The target is acylphosphatase from Campylobacterota, a small enzyme that hydrolyzes acyl phosphates. The site spans a helical face and the neighboring edge of a beta sheet, and the binder is a 125-residue nanobody (VHH).

Target sequence: MKSYKFIISGKVQGVSYRKSIADNANRAKLSGYIKNLPDGKVEAVVTCHEKRLNDFITILKSGSPTSKVSDIKQSSLGSLHNNGFEVR

Starting nanobody: QVQLQESGGGLVQAGGSLRLSCTTSGFTSEFLKLSWFRQAPGEEREFVGAIWYIIDTTDYADSVEGRFTISRDNAKNTFYLQMNSLKTEDTAVYYCAREGFTSSGDDYRFLIDVWGQGTQVTVSS

Computed backbone of the complex, before any changes:
């Protein structure tokens, strides 16, 4: 298992984005966290096997009913084990 | 190469029902969602609805919500559009389309990358 970090751009704050992602990630049994950034972007971290990574990308793109994702950028992160998916 | 084929179109009376099928030659891990579009003569293609692959959520255009239902049968590599309470304005060529994604460096790109050939639905009064 590894941890993967994503920076999400678009209309992603103040639109229930974090809640929607957390709900879907928990439903998919993915661990990690999601939080708002000061610049209006969102940071999401998932801890999973590499084969589940595309599932998480799908969740991030799906968003919330009122969100609009314009960009998803991945960066590397060290291994981290979490239990569940949380809003921070 | 992923290919999509629609079937199940035909002539149906208003108030009737019809089920369209969209059979895919396969899935890849980059499969985001399957969408249905329709195009009436002289009009642009319009979104009808979609089913998200991993999160199993459906979306519908306002004009068909409550009347149309999208489902899938993974064993048959097939997606369905169940159309109920059909109206003459539902007359169109119906297309299924796949949206996927790729990565280039650290960035992800999302696009419709496969279209079906279309199946005609004609709703008579």
């Amino acid at each position: 298992m590894k941890s993967y970090k994503f920076i999400i751009s678009g209309k992603v704050q103040g639109v229930s984005y974090r809640k929607s992602i957390a709900d879907n990630a928990n439903r998919a049994k993915l661990s990690g966290y999601i939080k708002n950034l000061p610049d209006g972007k969102v940071e999401a971290v998932v801890t999973c096997h590499e084969k589940r990574l595309n599932d998480f990308i799908t969740i991030l793109k799906s968003g919330s009913p009122t969100s609009k994702v314009s960009d998803i950028k991945q960066s590397s992160l060290g291994s981290l084990h979490n239990n569940g998916f949380e809003v921070r | 190469q992923v290919q999509l084929q629609e079937s199940g179109g035909g002539l149906v009376q208003a108030g009737g029902s019809l089920r369209l099928s969209c059979t895919t030659s396969g899935f890849t891990s980059e499969f985001l969602k399957l969408s249905w579009f329709r195009q009436a003569p002289g009009e642009e293609r319009e979104f009808v609805g979609a089913i998200w692959y991993i999160i199993d959520t459906t979306d519908y255009a306002d004009s068909v919500e409550g009347r149309f239902t999208i489902s899938r049968d993974n064993a048959k590599n097939t997606f369905y559009l169940q159309m109920n309470s059909l109206k003459t304005e539902d007359t169109a060529v119906y297309y299924c389309a796949r949206e996927g994604f790729t990565s280039s460096g650290d960035d992800y790109r999302f696009l419709i990358d496969v279209w079906g050939q279309g199946t005609q639905v004609t709703v008579s009064s």

Residues are numbered sequentially along each chain, not by an antibody scheme. At the start, the nanobody's CDR1 and CDR2 loops lie against the helices, around target Asn54, Thr58 and Lys61, while CDR3 covers target Ile57 and pairs with the strand at Ile72 and Gln74. All structures and binding changes here are computed by a model rather than measured. Each candidate is made from, and compared with, the incumbent, the best design so far.

I55F/D107R greatly improves predicted binding. Binder Ile55 touches only target Asn24, whereas the larger Phe55 also covers Arg27 and Ala28. Binder Asp107 sits near the like charge of target Asp71, and Arg107 turns that into a salt bridge, despite lying against target Lys73. Nearby, binder Tyr53 gains a hydrogen bond to target Asp55. Both substitutions plausibly help, and the candidate becomes the incumbent.

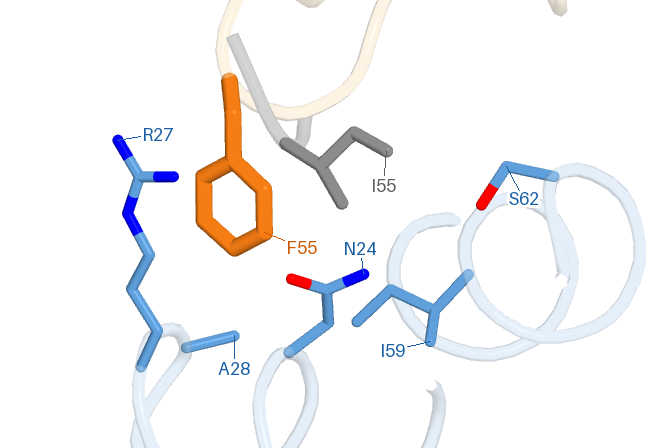
I55F near target Asn24, Arg27 and Ala28, with the old side chain in gray, the new one in orange and target residues in blue. Throughout, dashed lines are the polar contacts of just the one model drawn; a bond that most other predictions lack is treated as absent in the text.

Y53R/D106G is predicted to stabilize the complex. In CDR2, Tyr53 hydrogen-bonds to target Asp55 and rests on Thr58; Arg53 forms a salt bridge with that aspartate and hydrogen-bonds to target Thr58 and the Asn54 backbone. In CDR3, Gly106 gives up a salt bridge to target Lys73 but keeps the main-chain pairing with Gln74, which needs no side chain. Their shares of the gain are unknown, and both are carried forward.

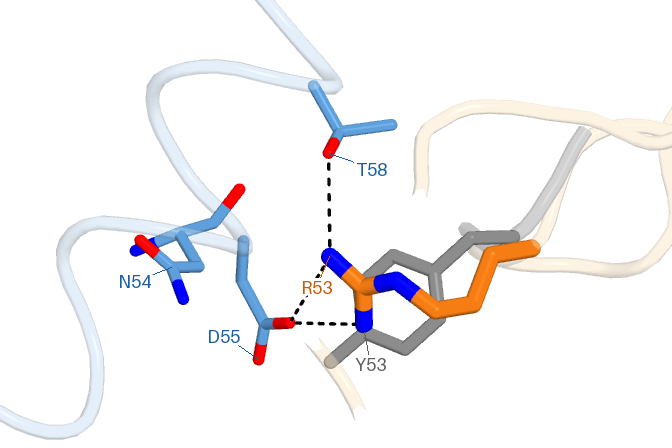
Y53R beside target Asn54, Asp55 and Thr58.

With F101R, predicted binding is sharply reduced. Phe101 in CDR3 lies against target Asn54 and Ile57. Arginine still reaches Ile57 and hydrogen-bonds to Asn54, but binder Arg53 loses its hydrogen bonds to the helix. A second long, positive side chain here may disturb the first.

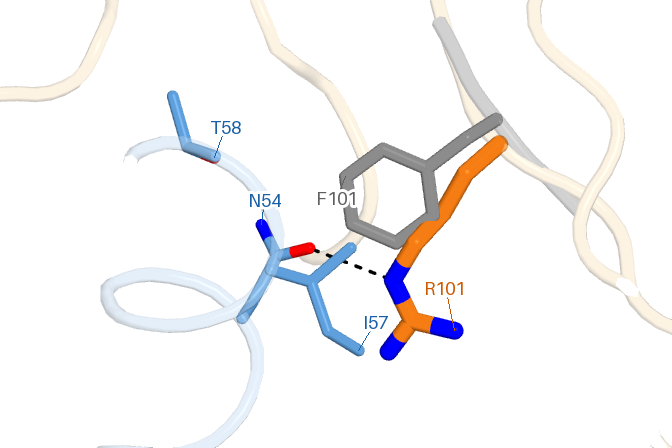
F101R with target Asn54, Ile57 and Thr58.

F110Y is predicted to diminish binding greatly. Phe110 in CDR3 sits among target Ile57, Lys61 and Ile72, where helix meets strand. Tyrosine keeps the latter contacts but leaves Ile57, suggesting that this largely nonpolar spot accommodates the added hydroxyl poorly.

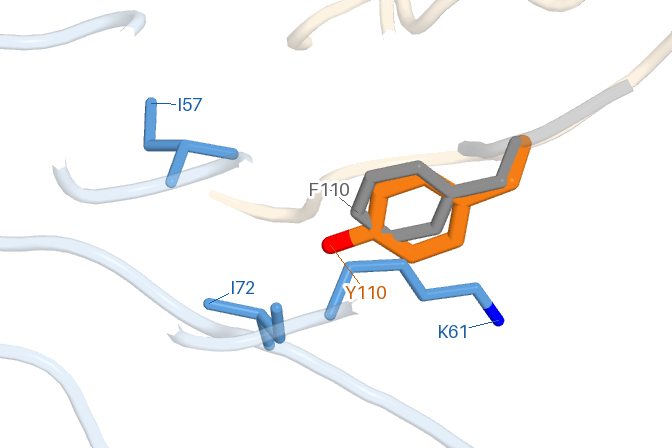
F110Y among target Ile57, Lys61 and Ile72.

I54M leaves predicted binding essentially unchanged. At this CDR2 position, methionine lies against target Asp55, Thr58 and Ile59 just as isoleucine does. Either hydrophobic side chain seems able to cover the patch, and the incumbent keeps Ile54.

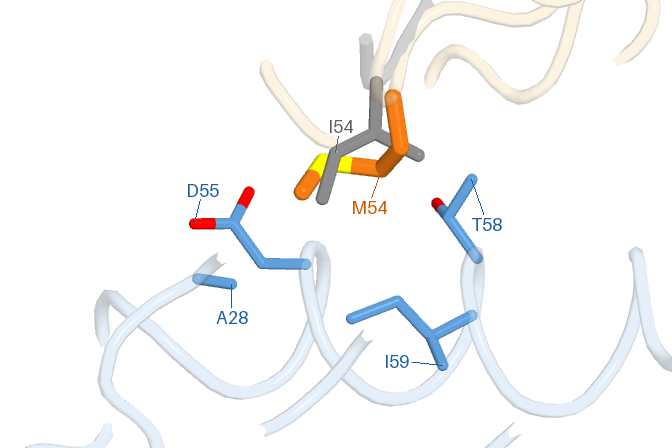
I54M near target Ala28, Asp55, Thr58 and Ile59.

W52M/F55V reduces predicted binding. Both substitutions remove aromatic rings from CDR2. Met52 retains target Thr58 and Ser62 but lacks tryptophan's contact with Lys61, and Val55 retains target Arg27 and Ala28 but no longer reaches Asn24. A new salt bridge from binder Glu99 to target Lys61 apparently does not make up for the lost coverage.

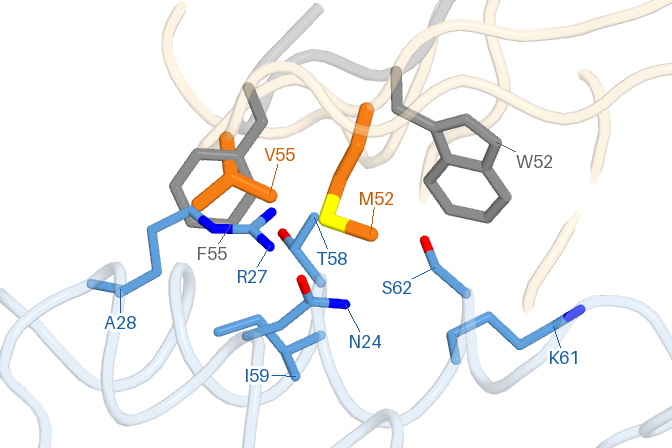
W52M/F55V with target Asn24, Arg27, Ala28, Thr58, Lys61 and Ser62.

R53S/F55D is predicted to destabilize the complex severely. Binder Ser53 only grazes target Thr58, without arginine's hydrogen bonds or its salt bridge to target Asp55. At binder position 55, aspartate leaves only a faint contact with target Asn24 where the ring spanned Asn24, Arg27 and Ala28. Either loss could account for the drop.

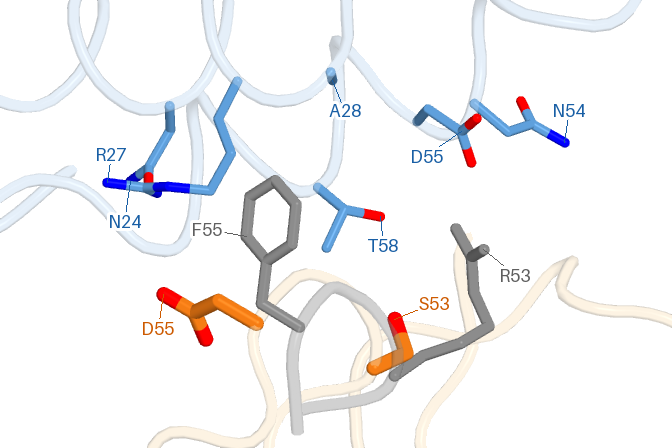
R53S/F55D with target Asn24, Arg27, Ala28, Asn54, Asp55 and Thr58.

For F55Y/Y108H, predicted binding is greatly reduced. Binder Tyr55 gains hydrogen bonds to the backbone of target Asn24 and Ala28 but stops packing against Ala28. In CDR3, His108 preserves tyrosine's hydrogen bonds to target Ile72 and Gln74, yet trades contact with Phe6 for contact with Gln74. Nonpolar packing may be worth more here than added hydrogen bonds, though neither substitution is tested alone.

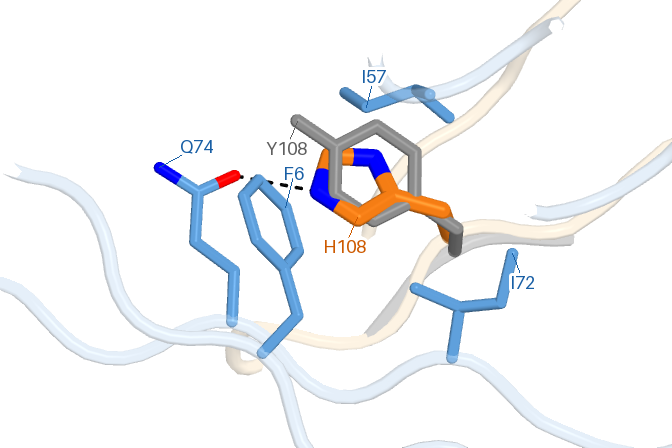
Y108H beside target Phe6, Ile57, Ile72 and Gln74.

F55I/F110H is predicted to diminish binding steeply. The candidate cannot be placed reliably on the target, so its contacts are unknown. Binder position 55 returns to its starting residue, which covered less of the helix, and position 110 gets a more polar ring where phenylalanine met target Ile57 and Ile72. Both may contribute.

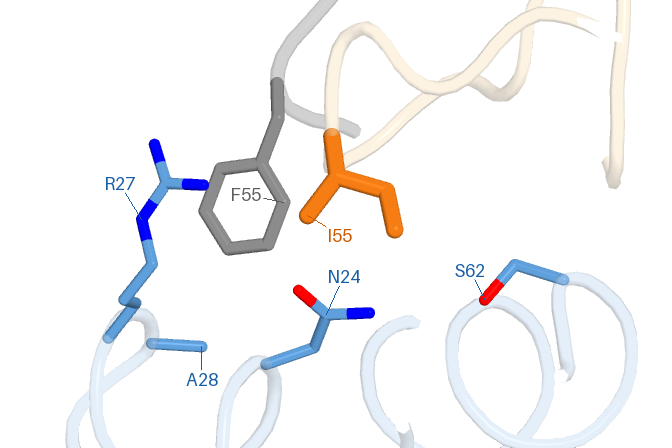
F55I near target Asn24, Arg27, Ala28 and Ser62.

W52P/R107G greatly reduces predicted binding. Binder Trp52 lies across target Thr58, Lys61 and Ser62, whereas proline makes no lasting contact and may also reshape CDR2. Binder Gly107 forfeits the salt bridge to target Asp71 and merely brushes Ile72 and Lys73. The cost probably reflects losses on both the helix and the strand.

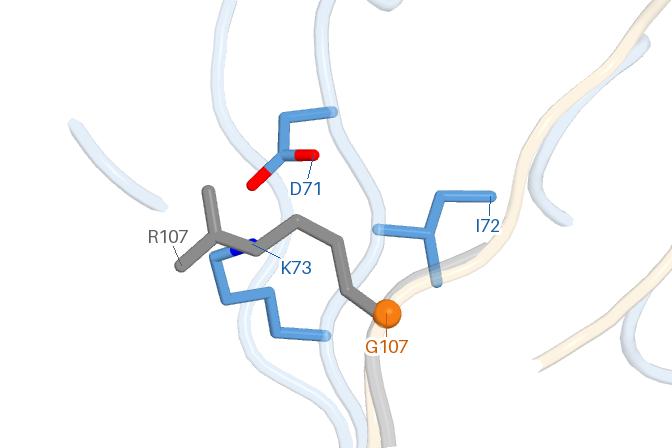
R107G beside target Asp71, Ile72 and Lys73.

F110L is predicted to destabilize the complex strongly. No dependable bound arrangement emerges, so contacts cannot explain the result. Leucine is nonpolar but smaller than binder Phe110 and not flat, which suggests that hydrophobicity alone is not enough between target Ile57, Lys61 and Ile72.

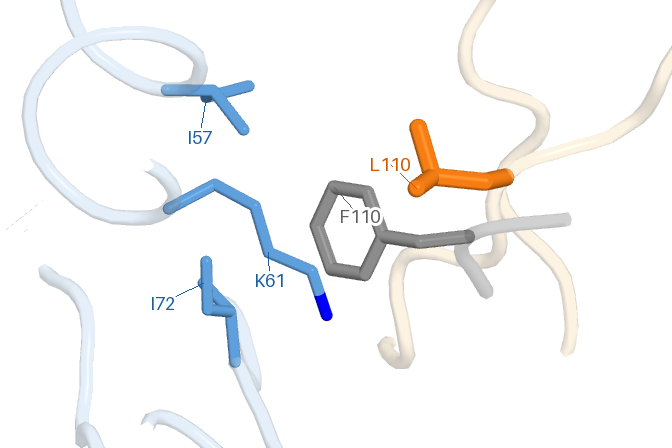
F110L with target Ile57, Lys61 and Ile72.

With F101S/F110W, predicted binding is reduced. Binder Ser101 loses the ring's hold on target Asn54 and Ile57. Binder Trp110 also leaves Ile57, keeping target Lys61 and Ile72 and spreading onto Val69, Ser70 and Asp71. That extra surface may partly offset the losses, but the two effects cannot be separated.

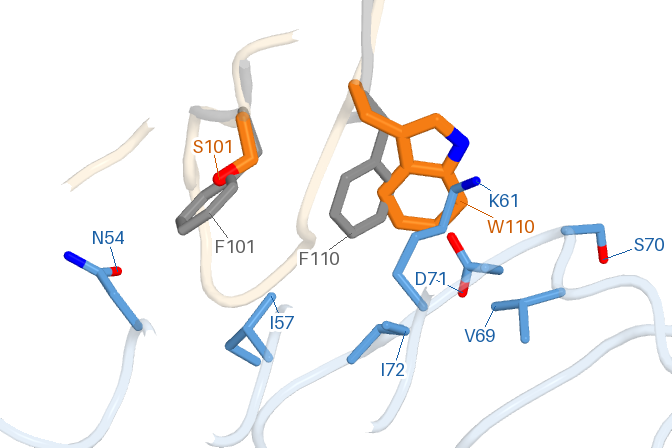
F101S/F110W with target Asn54, Ile57, Lys61 and Val69 through Ile72.

S29R/Y108R is predicted to diminish binding. In CDR1, Ser29 only skims target Asn54 in the incumbent, and arginine finds no stable partner. Binder Arg108 keeps tyrosine's hydrogen bonds to the strand and its packing against target Ile57 and Ile72, but misses Phe6. His108 lacks the same contact, hinting that it matters.

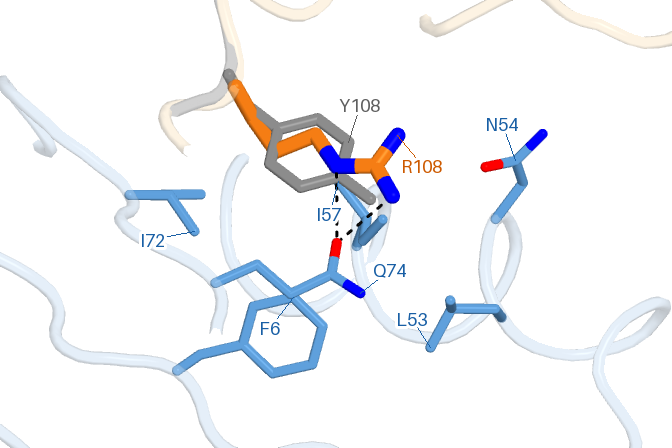
Y108R near target Phe6, Ile57, Ile72 and Gln74.

I112G sharply reduces predicted binding. Neither residue at this CDR3 position stays in contact with the target, yet binder Trp52 comes away from target Thr58, and binder Arg53 loses its bond to the target Asn54 backbone. The effect is presumably indirect: isoleucine may brace the binding loops in a way that flexible glycine cannot.

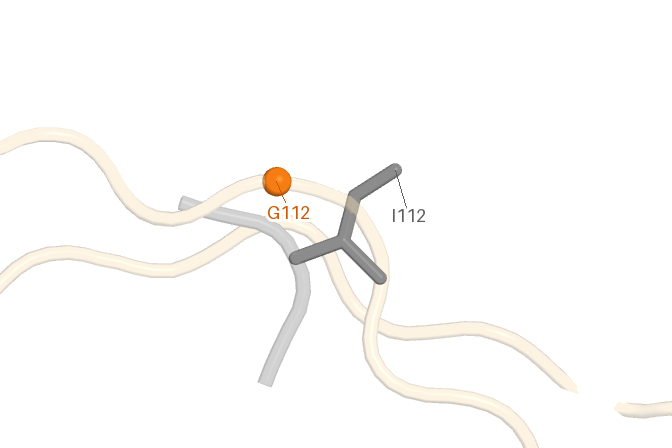
I112G, with no target residue close enough to be drawn.

After E30D/F101Q, predicted binding is about unchanged. Binder residue 30, in CDR1, grazes target Asn54 either way. Binder Gln101 keeps phenylalanine's contact with target Ile57 and replaces its packing against Asn54 with hydrogen bonds to Asn54 and Thr58. A neutral polar side chain of suitable reach can apparently stand in for the ring, at least alongside Asp30. The incumbent stays.

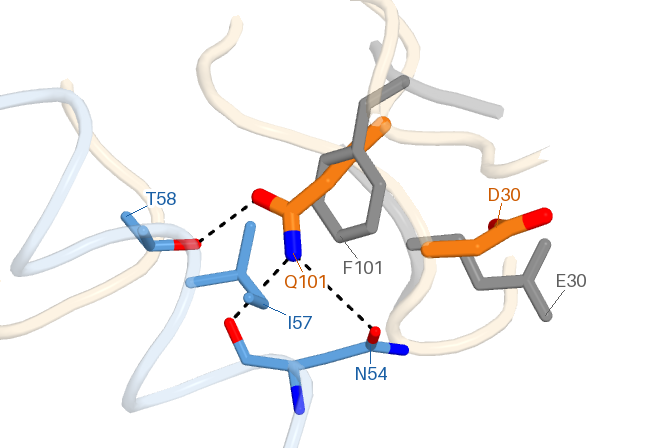
E30D/F101Q with target Asn54, Ile57 and Thr58.

F110M is predicted to destabilize the complex greatly. Binder Met110 touches only target Lys61, abandoning Ile57 and Ile72. A flexible chain seems unable to span helix and strand as the phenyl ring does.

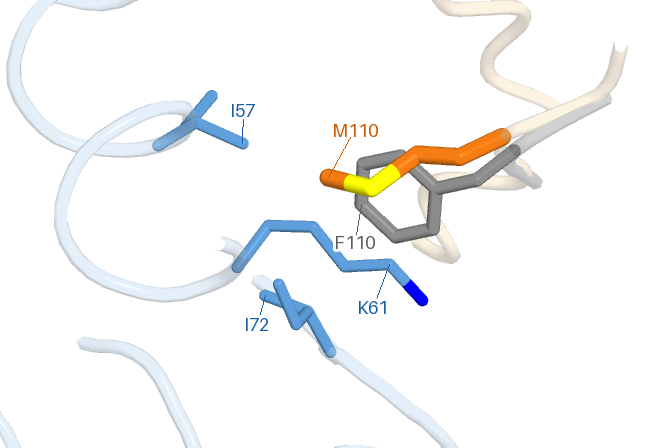
F110M among target Ile57, Lys61 and Ile72.

I54L/F110M leaves predicted binding much reduced. Binder Leu54 keeps target Asp55 and Ile59 but loses Thr58, while binder Met110 again reaches only target Lys61. Since F110M alone brings a large drop, this candidate says little about leucine.

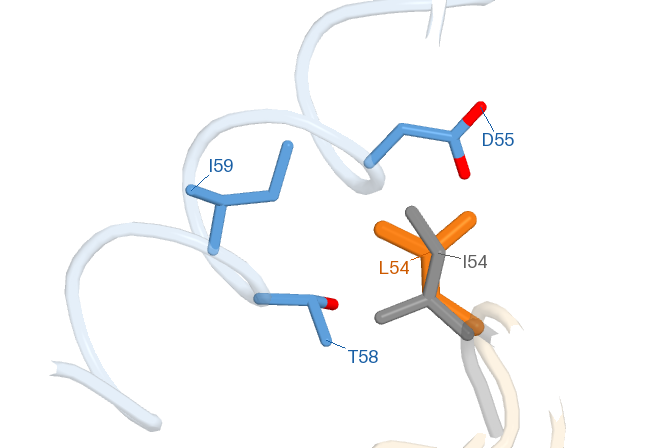
I54L beside target Asp55, Thr58 and Ile59.

F101N is predicted to diminish binding severely. Binder Asn101 hydrogen-bonds to target Asn54 but, being a methylene shorter than glutamine, appears unable to reach Ile57 as Phe101 and Gln101 do. Binder Arg53 also loses its hydrogen bonds to the helix, as it does with F101R, so the two drops may share a cause.

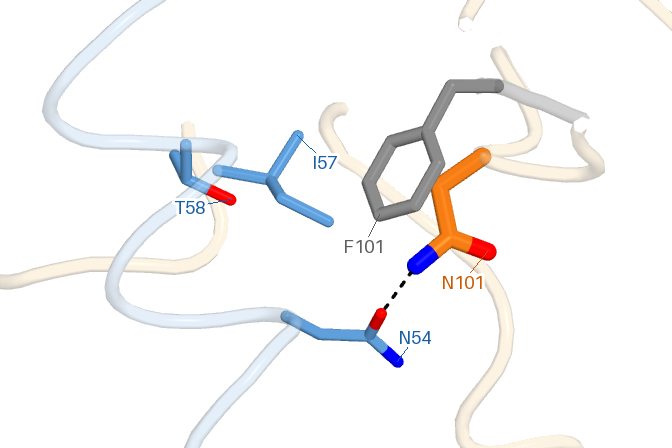
F101N near target Asn54, Ile57 and Thr58.

E30N improves predicted binding. Both glutamate and asparagine at this CDR1 position make only glancing contact with target Asn54, so their contacts do not explain the gain. Removing a negative charge near the helix bearing target Asp55 is one possibility. The candidate becomes the incumbent.

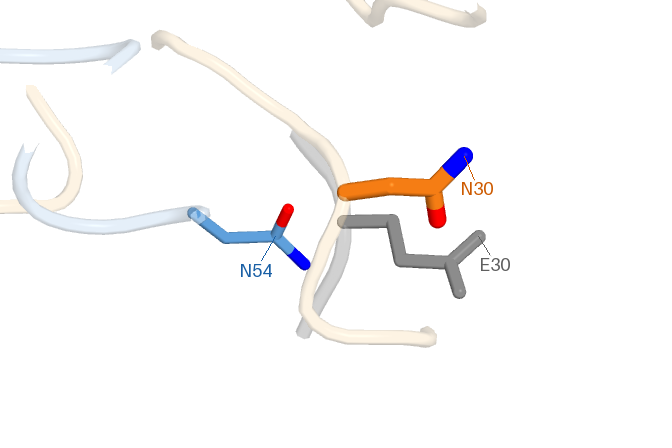
E30N beside target Asn54.

The best design overall carries E30N/Y53R/I55F/D106G/D107R. Its predicted binding is greatly improved over the start, and its interface is modelled with confidence.

Final nanobody: QVQLQESGGGLVQAGGSLRLSCTTSGFTSNFLKLSWFRQAPGEEREFVGAIWRIFDTTDYADSVEGRFTISRDNAKNTFYLQMNSLKTEDTAVYYCAREGFTSSGGRYRFLIDVWGQGTQVTVSS

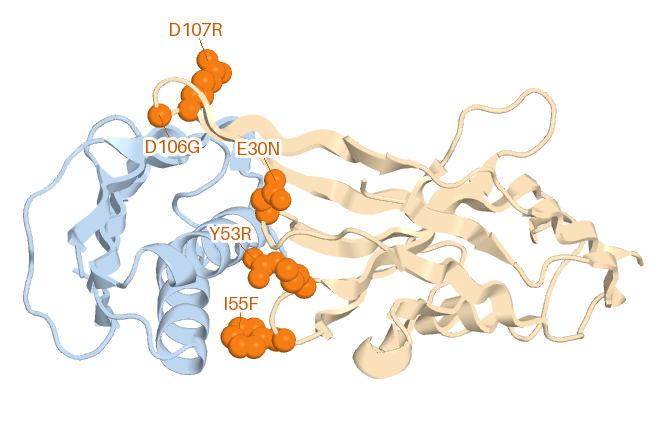
The final complex, with the target in pale blue, the binder in pale orange and side chains that differ from the start as orange spheres.

Against this target, the predictions favor a CDR3 that gathers aromatic rings around target Ile57 and Ile72. Binder position 110 is the most clearly restricted: tyrosine, leucine and methionine each fall far short of phenylalanine. Binder Tyr108 appears valuable for reaching target Phe6 while hydrogen-bonding to the strand. Position 101 suits phenylalanine, or perhaps glutamine, which both touch target Ile57 without disturbing binder Arg53. In CDR2, the preference is for large rings at Trp52 and Phe55, with isoleucine or methionine at 54.

Around that core, the predictions favor charges that complement the target's acids, with binder Arg53 facing target Asp55 and binder Arg107 facing target Asp71, although each is tested only in paired substitutions. Neutral asparagine is preferred at binder position 30, and glycine suffices for the backbone pairing at 106. The changes to avoid in the binder are shrinking the CDR2 rings, placing arginine or asparagine at 101, replacing Phe110, and stripping the side chain from Ile112, which seems to support the interface without being part of it.